# A nanobody against an acidic, aromatic face of a CDI immunity protein

A surface that mixes carboxylates with aromatic rings poses a double problem. A binder must compensate the charged groups for the water they lose while fitting closely against the nonpolar faces between them. The target here, a bacterial CDI immunity protein domain-containing protein, presents such a surface across its β-strands and adjoining loops.

Target sequence: MFPNILDNAIVYFYTQKGDYGSVSYDNGKIEYIYYLAICSYDNKEYYLFHCNDKFEVIADYLFDSIEECKDIASKCKKDIVWVKKSLEQLENY

Starting nanobody (VHH) sequence: EVQLVESGGGLVKPGGSLRLSCAASGFTRRPAAMAWFRQAPGKEREFVSAIIRGVIGKYADSVKGRFTISRDNAKNSLYLQMNSLRAEDTAVYYCAAGRISLRLYSSESSYDYWGQGTLVTVSS

The predicted pose of the binder on its target:
Amino acid sequence: MFPNILDNAIVYFYTQKGDYGSVSYDNGKIEYIYYLAICSYDNKEYYLFHCNDKFEVIADYLFDSIEECKDIASKCKKDIVWVKKSLEQLENY
Amino acid sequence: EVQLVESGGGLVKPGGSLRLSCAASGFTRRPAAMAWFRQAPGKEREFVSAIIRGVIGKYADSVKGRFTISRDNAKNSLYLQMNSLRAEDTAVYYCAAGRISLRLYSSESSYDYWGQGTLVTVSS
């Protein structure tokens, strides 16, 4: 089950596991991206998180809206399927 | 065109303070990550501090407790408050920015844009 919180940010949308690219560093380290998630700390700015297979955030972009996050993600990979987190999953009674 | 312009460098005695500024312009969106690096004469450029997710300061061990990174989104500026300066802090200080914020924030390869540097000299 995809987490409700990533790096203390609320998850609004996530993808199923897939191939979303990788990050390569000058020291030869490569980190693979298995999930994308759209998250926010304040519901005003939204991060497009790039996550490994352990739900660790390895890269992020900052946007002003969920729509911008989805638009940018679609330019990097075709046929992205977003799963919306339900309000019931985010609420705590 | 993206520009990062550092300022605030100068000559200061040990134990003194300086505040560095980095003015960012030409970005279509705020950079996701910003950082300070420094290069002393004869040495490789090294990580000093980064601000991630707009709020979280990260610091090299050698500057923790003495330096404070901050960011002013309204002015599109990055700051480094340097207190209790030591001779080993003498270096050219560079502002760096990334369109994405990478987990390896202390790596130079995590940043796309670099300023020209501002010189800080700490000497008696």

All structures and binding outcomes here are computed predictions, not measurements. Numbering is sequential along each chain and follows no antibody scheme.

In the starting model, Arg29 and Arg30 of the binder's CDR1 pair with target Glu68 and Glu45, respectively. CDR2 places Arg53 beside target Asp7 and Asp60, while CDR3 runs along the target strand from Ile58 to Tyr61 and reaches target Tyr25. Each design is compared with the parent sequence, meaning the best sequence up to that point.

## 1. R103G

With R103G, the predicted association of this binder with the target seems to deteriorate. In CDR3, Arg103 forms salt bridges with target Glu31 and Glu56, lies against Glu56 and Ile58, and shares a backbone hydrogen bond with Ile58. The variant has no reliable pose, but glycine cannot supply the charge or the packing, and it may loosen the loop. Arg103 stays.

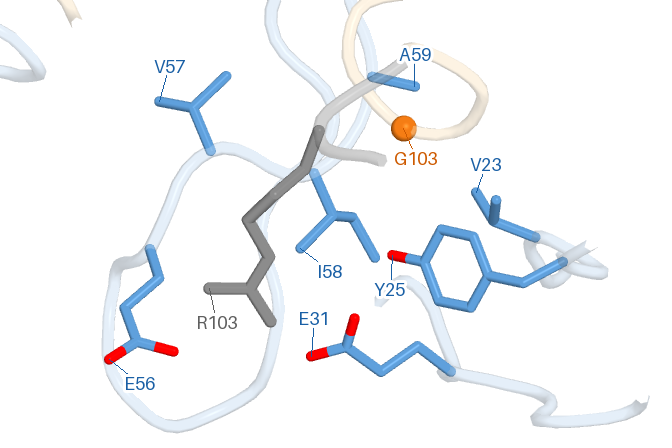
R103G, with the old side chain in gray, the new residue in orange and target residues, including Glu31, Glu56 and Ile58, in blue. Each close-up shows one of several predicted models, with close polar atoms joined by dashes; some don't hold up in repeat predictions, and the text doesn't count them.

## 2. R29Y + R53H

Predicted affinity following R29Y + R53H turns out lower. Binder Arg29 rests on target Phe63 and pairs with Glu68, while binder Arg53 bridges target Asp7 and Asp60. Both mutations remove positive charge from acidic surroundings, so either could be responsible. The variant cannot be placed with confidence, and neither mutation is kept.

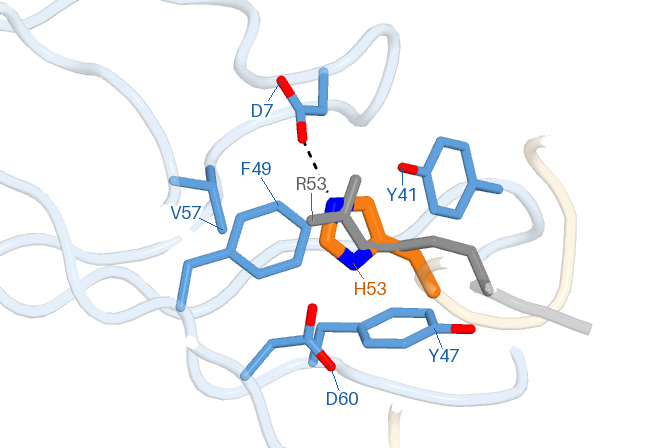
The R53H mutation of this pair, among target Asp7, Tyr41, Tyr47, Phe49 and Asp60.

## 3. R53H

R53H alone in the binder is expected to lower affinity for the target. Besides its salt bridges, Arg53 hydrogen-bonds to target Tyr41 and packs among Tyr41, Tyr47 and Phe49. A flat, cationic guanidinium suits this mixture of acids and rings. Histidine, shorter and mostly neutral, probably cannot span it, although no dependable pose confirms this. The parent sequence stands.

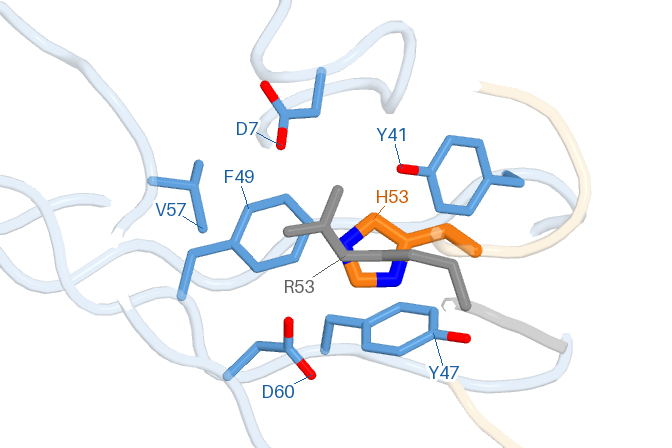
R53H alone, with target Asp7, Tyr41, Tyr47, Phe49 and Asp60.

## 4. G57T

With G57T, the modelled association seems to improve. Neither glycine nor threonine at this CDR2 position makes a persistent contact with the target. Elsewhere, binder Val55, Ile56 and Ile100 gain packing against target Tyr41, Asp7 and Asp60, respectively, while binder Arg53 loses a backbone hydrogen bond to target Tyr47. The β-branched threonine may act indirectly by restricting the loop's conformation. G57T is carried forward.

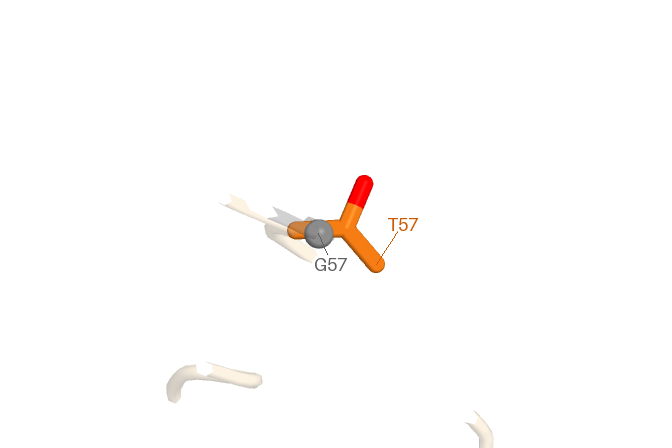
G57T, with the old binder laid onto the new pose and no target residue near enough to draw.

## 5. Y105G

Computed affinity following Y105G turns out higher. Tyr105 in CDR3 has no stable contact with the target, and glycine only grazes target Tyr25. However, neighbouring Leu104 gains a backbone hydrogen bond to that tyrosine. Binder Arg29 and Arg53 gain packing on target Phe63 and Asp60, while binder Ser109 loses its packing on target Asp26. Removing the ring plausibly lets the loop settle more favorably. Gly105 joins the parent sequence.

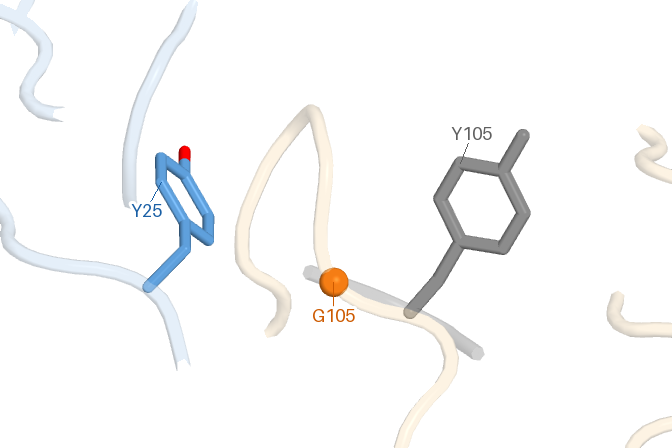
Y105G beside target Tyr25, with the old binder laid onto the new pose.

## 6. R30K + S107T

R30K + S107T in the binder is expected to raise affinity for the target. In CDR1, Lys30 preserves the salt bridge to target Glu45 and adds packing against Leu62. In CDR3, Thr107 hydrogen-bonds to target Asp26 as serine does. The added nonpolar contact offers an explanation, but the effects of the mutations cannot be separated. Both are carried forward.

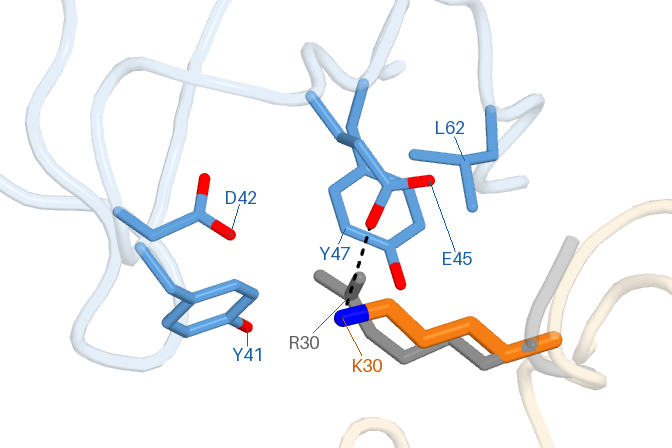
R30K near target Asp42, Glu45, Tyr47 and Leu62.

## 7. R29M + L104Y

With R29M + L104Y, the predicted association seems to deteriorate sharply. In the parent sequence, Arg29 pairs with target Asp64 and Glu68 and hydrogen-bonds to the Leu62 backbone, interactions that methionine's side chain cannot reproduce. Binder Leu104 fits against target Tyr25, Lys29 and Glu31, where tyrosine may be too large. No trustworthy pose distinguishes these causes, and both mutations are dropped.

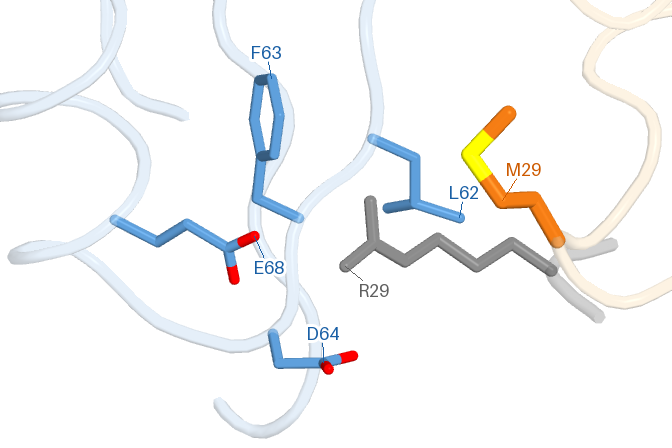
R29M laid onto the earlier pose, beside target Leu62, Phe63, Asp64 and Glu68.

## 8. L102I + R103K

Predicted affinity following L102I + R103K turns out much lower. Leu102 in CDR3 occupies a hydrophobic patch formed by target Val23, Tyr25 and Ala59, and binder Arg103 spans target Glu31 and Glu56. Isoleucine moves the branch point, while lysine keeps the charge but has less reach and fewer hydrogen-bond donors. Shape may therefore matter at one or both positions, though the variant's pose is uncertain. The parent sequence is retained.

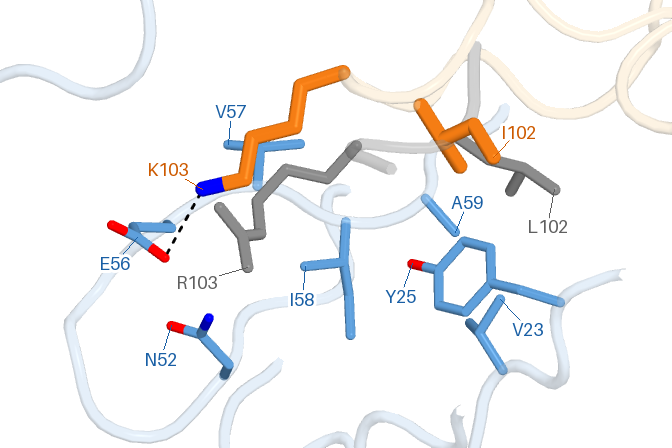
L102I and R103K with target Val23, Tyr25, Glu56, Ile58 and Ala59.

## 9. V55N

V55N in the binder is expected to lower affinity for the target greatly. Val55 in CDR2 lies against target Asn8 and Tyr41. Asparagine is similar in size, but its amide is costly to strip of water unless it finds hydrogen-bond partners. That penalty is a possible cause, with no reliable pose to check it against. Val55 stays.

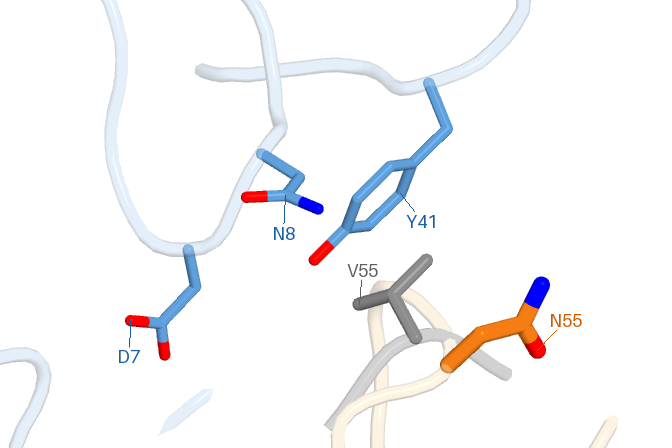
V55N laid onto the earlier pose, near target Asp7, Asn8 and Tyr41.

## 10. K30R + I100R

With K30R + I100R, the computed association seems to deteriorate. Binder Arg30 keeps the salt bridge to target Glu45 but gives up the packing on Leu62. In CDR3, Arg100 lies against target Tyr61 as isoleucine does, and adds a hydrogen bond to it. That bond apparently fails to offset the lost packing, the cost of desolvating a new charge, or both. Neither mutation is kept.

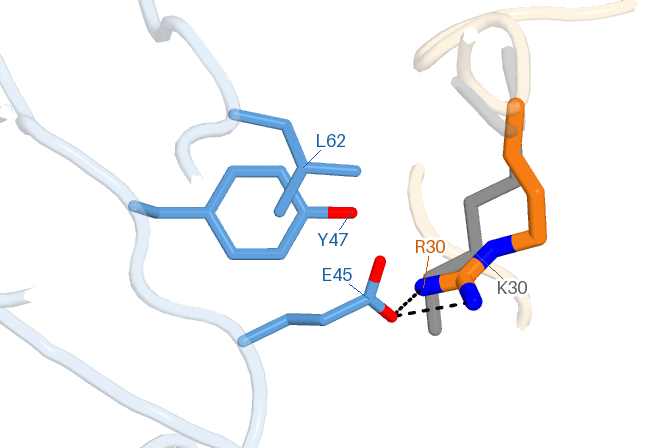
K30R beside target Glu45, Tyr47 and Leu62.

## 11. V55Y

Modelled affinity following V55Y turns out far lower. Tyrosine puts a large ring where the binder's compact valine meets target Asn8 and Tyr41, and no well-defined complex emerges. Together with V55N, this suggests that the site prefers a side chain that is both small and nonpolar. Valine is retained.

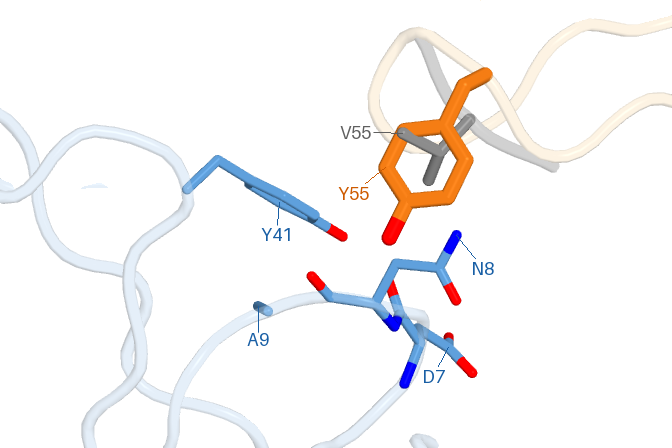
V55Y laid onto the earlier pose, near target Asp7, Asn8, Ala9 and Tyr41.

## 12. A32S + G105F

A32S + G105F in the binder is expected to lower affinity substantially. Ala32 in CDR1 only brushes target Asp60, whereas serine hydrogen-bonds to it. Phe105 finds no steady partner, and other CDR3 contacts suffer. Binder Ser101 loses its backbone hydrogen bond to target Asp60, binder Leu102 leaves target Val23 and Tyr25, and binder Arg103 approaches the like charge of target Lys29. The pattern suggests a displaced loop, and the pair is set aside.

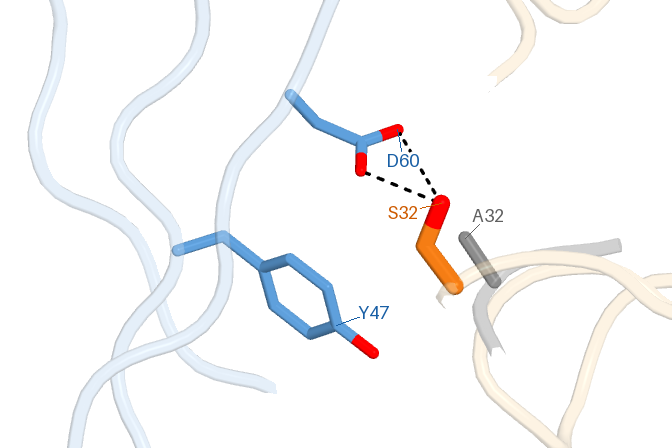
A32S with target Tyr47 and Asp60.

## 13. K30H + L102R

With K30H + L102R, the predicted association seems to deteriorate severely. Histidine is unlikely to maintain the salt bridge from binder Lys30 to target Glu45. Arginine in place of binder Leu102 would bring a charge onto the nonpolar patch of target Val23, Tyr25 and Ala59. Either could account for the loss, and the variant's placement is unresolved. The parent sequence stands.

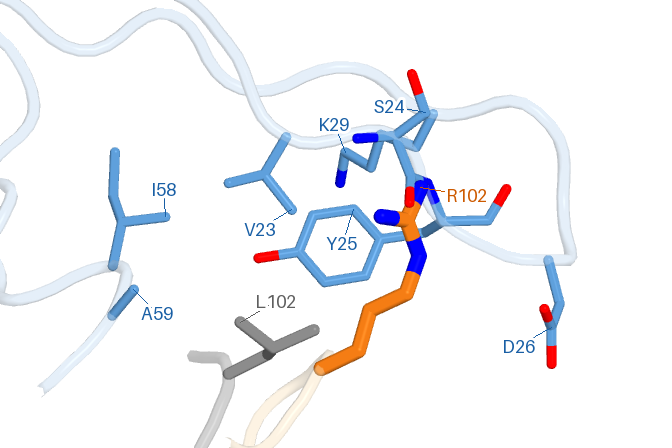
L102R laid onto the earlier pose, among target Val23, Tyr25, Ile58 and Ala59.

## 14. G105F

Computed affinity following G105F alone turns out much lower. The light contact of binder Gly105 with target Tyr25 disappears, and the ring makes no lasting contact of its own. Binder Leu102 and Arg103 lose packing on target Val23 and Val57, and binder Arg29 loses its hydrogen bond to the target Leu62 backbone. G105F thus causes a large loss without A32S. As with tyrosine here, an aromatic side chain seems to hinder the seating of CDR3. Gly105 stays.

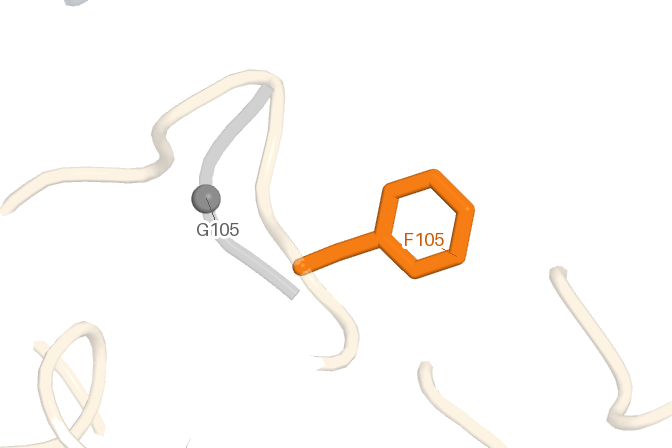
G105F, with the old binder laid onto the new pose and no target residue within drawing range.

## 15. R99Q + T107S

R99Q + T107S in the binder is expected to raise affinity for the target. Neither arginine nor glutamine at CDR3 position 99 engages the target steadily, and binder Ser107 keeps threonine's hydrogen bond to target Asp26. The contacts do not explain the gain, and neither mutation can be credited alone. Both enter the parent sequence.

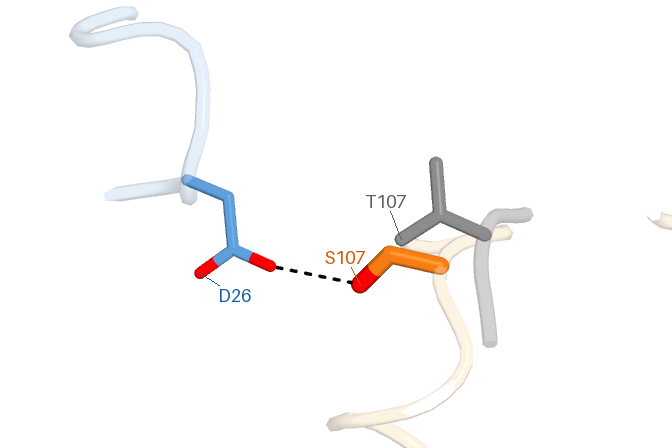
T107S beside target Asp26.

## 16. R29Y + S107G

With R29Y + S107G, the modelled association seems to deteriorate markedly. Tyrosine cannot replace the salt bridges from binder Arg29 to target Asp64 and Glu68, and glycine lacks the hydroxyl that binder Ser107 offers target Asp26. Polar anchors in both CDR1 and CDR3 are presumably lost, although no convincing pose is obtained. Neither mutation is kept.

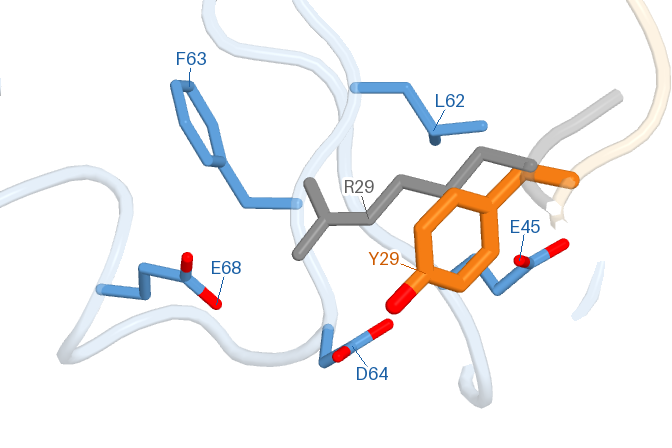
R29Y laid onto the earlier pose, near target Leu62, Phe63, Asp64 and Glu68.

## 17. V55I + G105E

Predicted affinity following V55I + G105E turns out far lower. Isoleucine adds bulk where binder Val55 meets target Tyr41. Glutamate removes the backbone freedom of binder Gly105, next to target Tyr25, and brings negative charge toward an acidic surface. Both are plausible liabilities, but the complex is too uncertain to tell them apart. The parent sequence is unchanged.

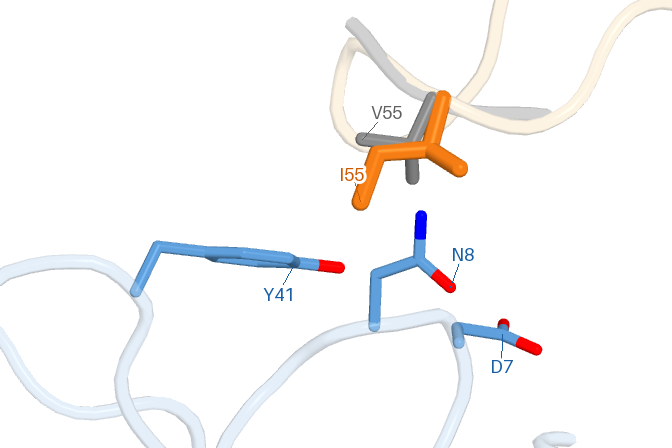
V55I laid onto the earlier pose, beside target Asp7, Asn8 and Tyr41.

## 18. K30R + I100F

K30R + I100F in the binder is expected to lower affinity greatly. Binder Lys30 packs against target Leu62, a contact that arginine lacks in earlier designs, and phenylalanine may not fit where binder Ile100 meets target Tyr61. The drop exceeds that of K30R + I100R, which hints at the ring, but the parent sequences differ and this variant has no reliable pose. Both mutations are dropped.

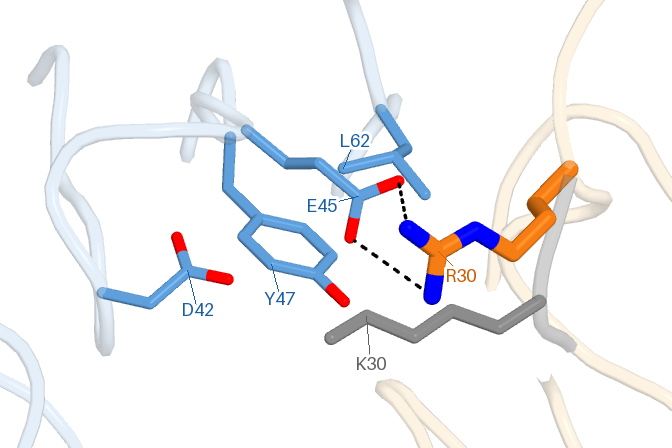
K30R with target Asp42, Glu45, Tyr47 and Leu62.

## 19. I100V

With I100V, the predicted association seems to deteriorate sharply. Binder Val100 still lies against target Tyr61, so the contacts do not account for a loss of this size. The shorter side chain may cover the ring less well or give CDR3 less internal support. Ile100 is retained.

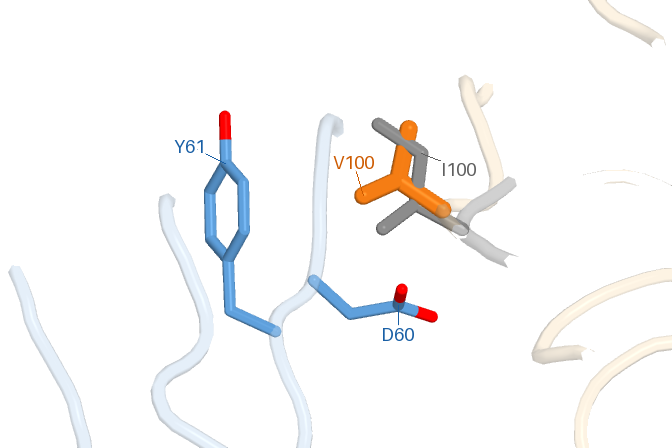
I100V beside target Asp60 and Tyr61.

## The best design and what the target wants

Design 15 ranks highest, with predicted binding far better than that of the starting nanobody. It differs from the start by R30K + G57T + R99Q + Y105G, position 107 having returned to serine, and its interface is modelled with confidence.

Final sequence: EVQLVESGGGLVKPGGSLRLSCAASGFTRKPAAMAWFRQAPGKEREFVSAIIRGVITKYADSVKGRFTISRDNAKNSLYLQMNSLRAEDTAVYYCAAGQISLRLGSSESSYDYWGQGTLVTVSS

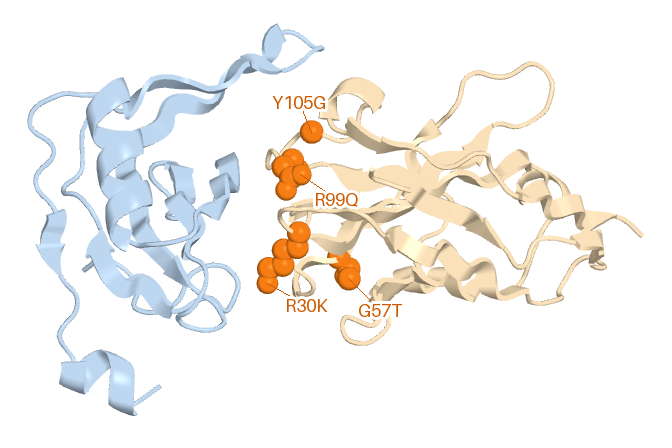
The whole final complex, with the target in pale blue, the binder in pale orange and the side chains that differ from the start as orange spheres.

The predictions favor long cationic side chains facing the target's carboxylates. Single mutations support binder Arg53, between target Asp7 and Asp60, and binder Arg103, between target Glu31 and Glu56. Binder Arg29, facing target Asp64 and Glu68, and binder Lys30, facing target Glu45, are also favored, though only on the evidence of paired mutations.

Between the charges, the predictions favor closely fitted aliphatic groups: binder Val55 on target Tyr41, binder Ile100 on target Tyr61 and, less directly tested, binder Leu102 and Leu104 around target Tyr25. Small hydroxyl side chains complete the modelled interface, with binder Ser101 at target Asp60 and binder Ser107 and Ser109 at target Asp26. The binder's Thr57 and Gly105 are preferred despite making little or no contact, probably because they shape the loops.

In the binder, the predictions argue against removing the anchoring charges, placing an aromatic ring at position 105, or making position 55 polar or bulky. Even conservative exchanges deserve caution, since shortening Ile100 by a single carbon carries a large predicted cost.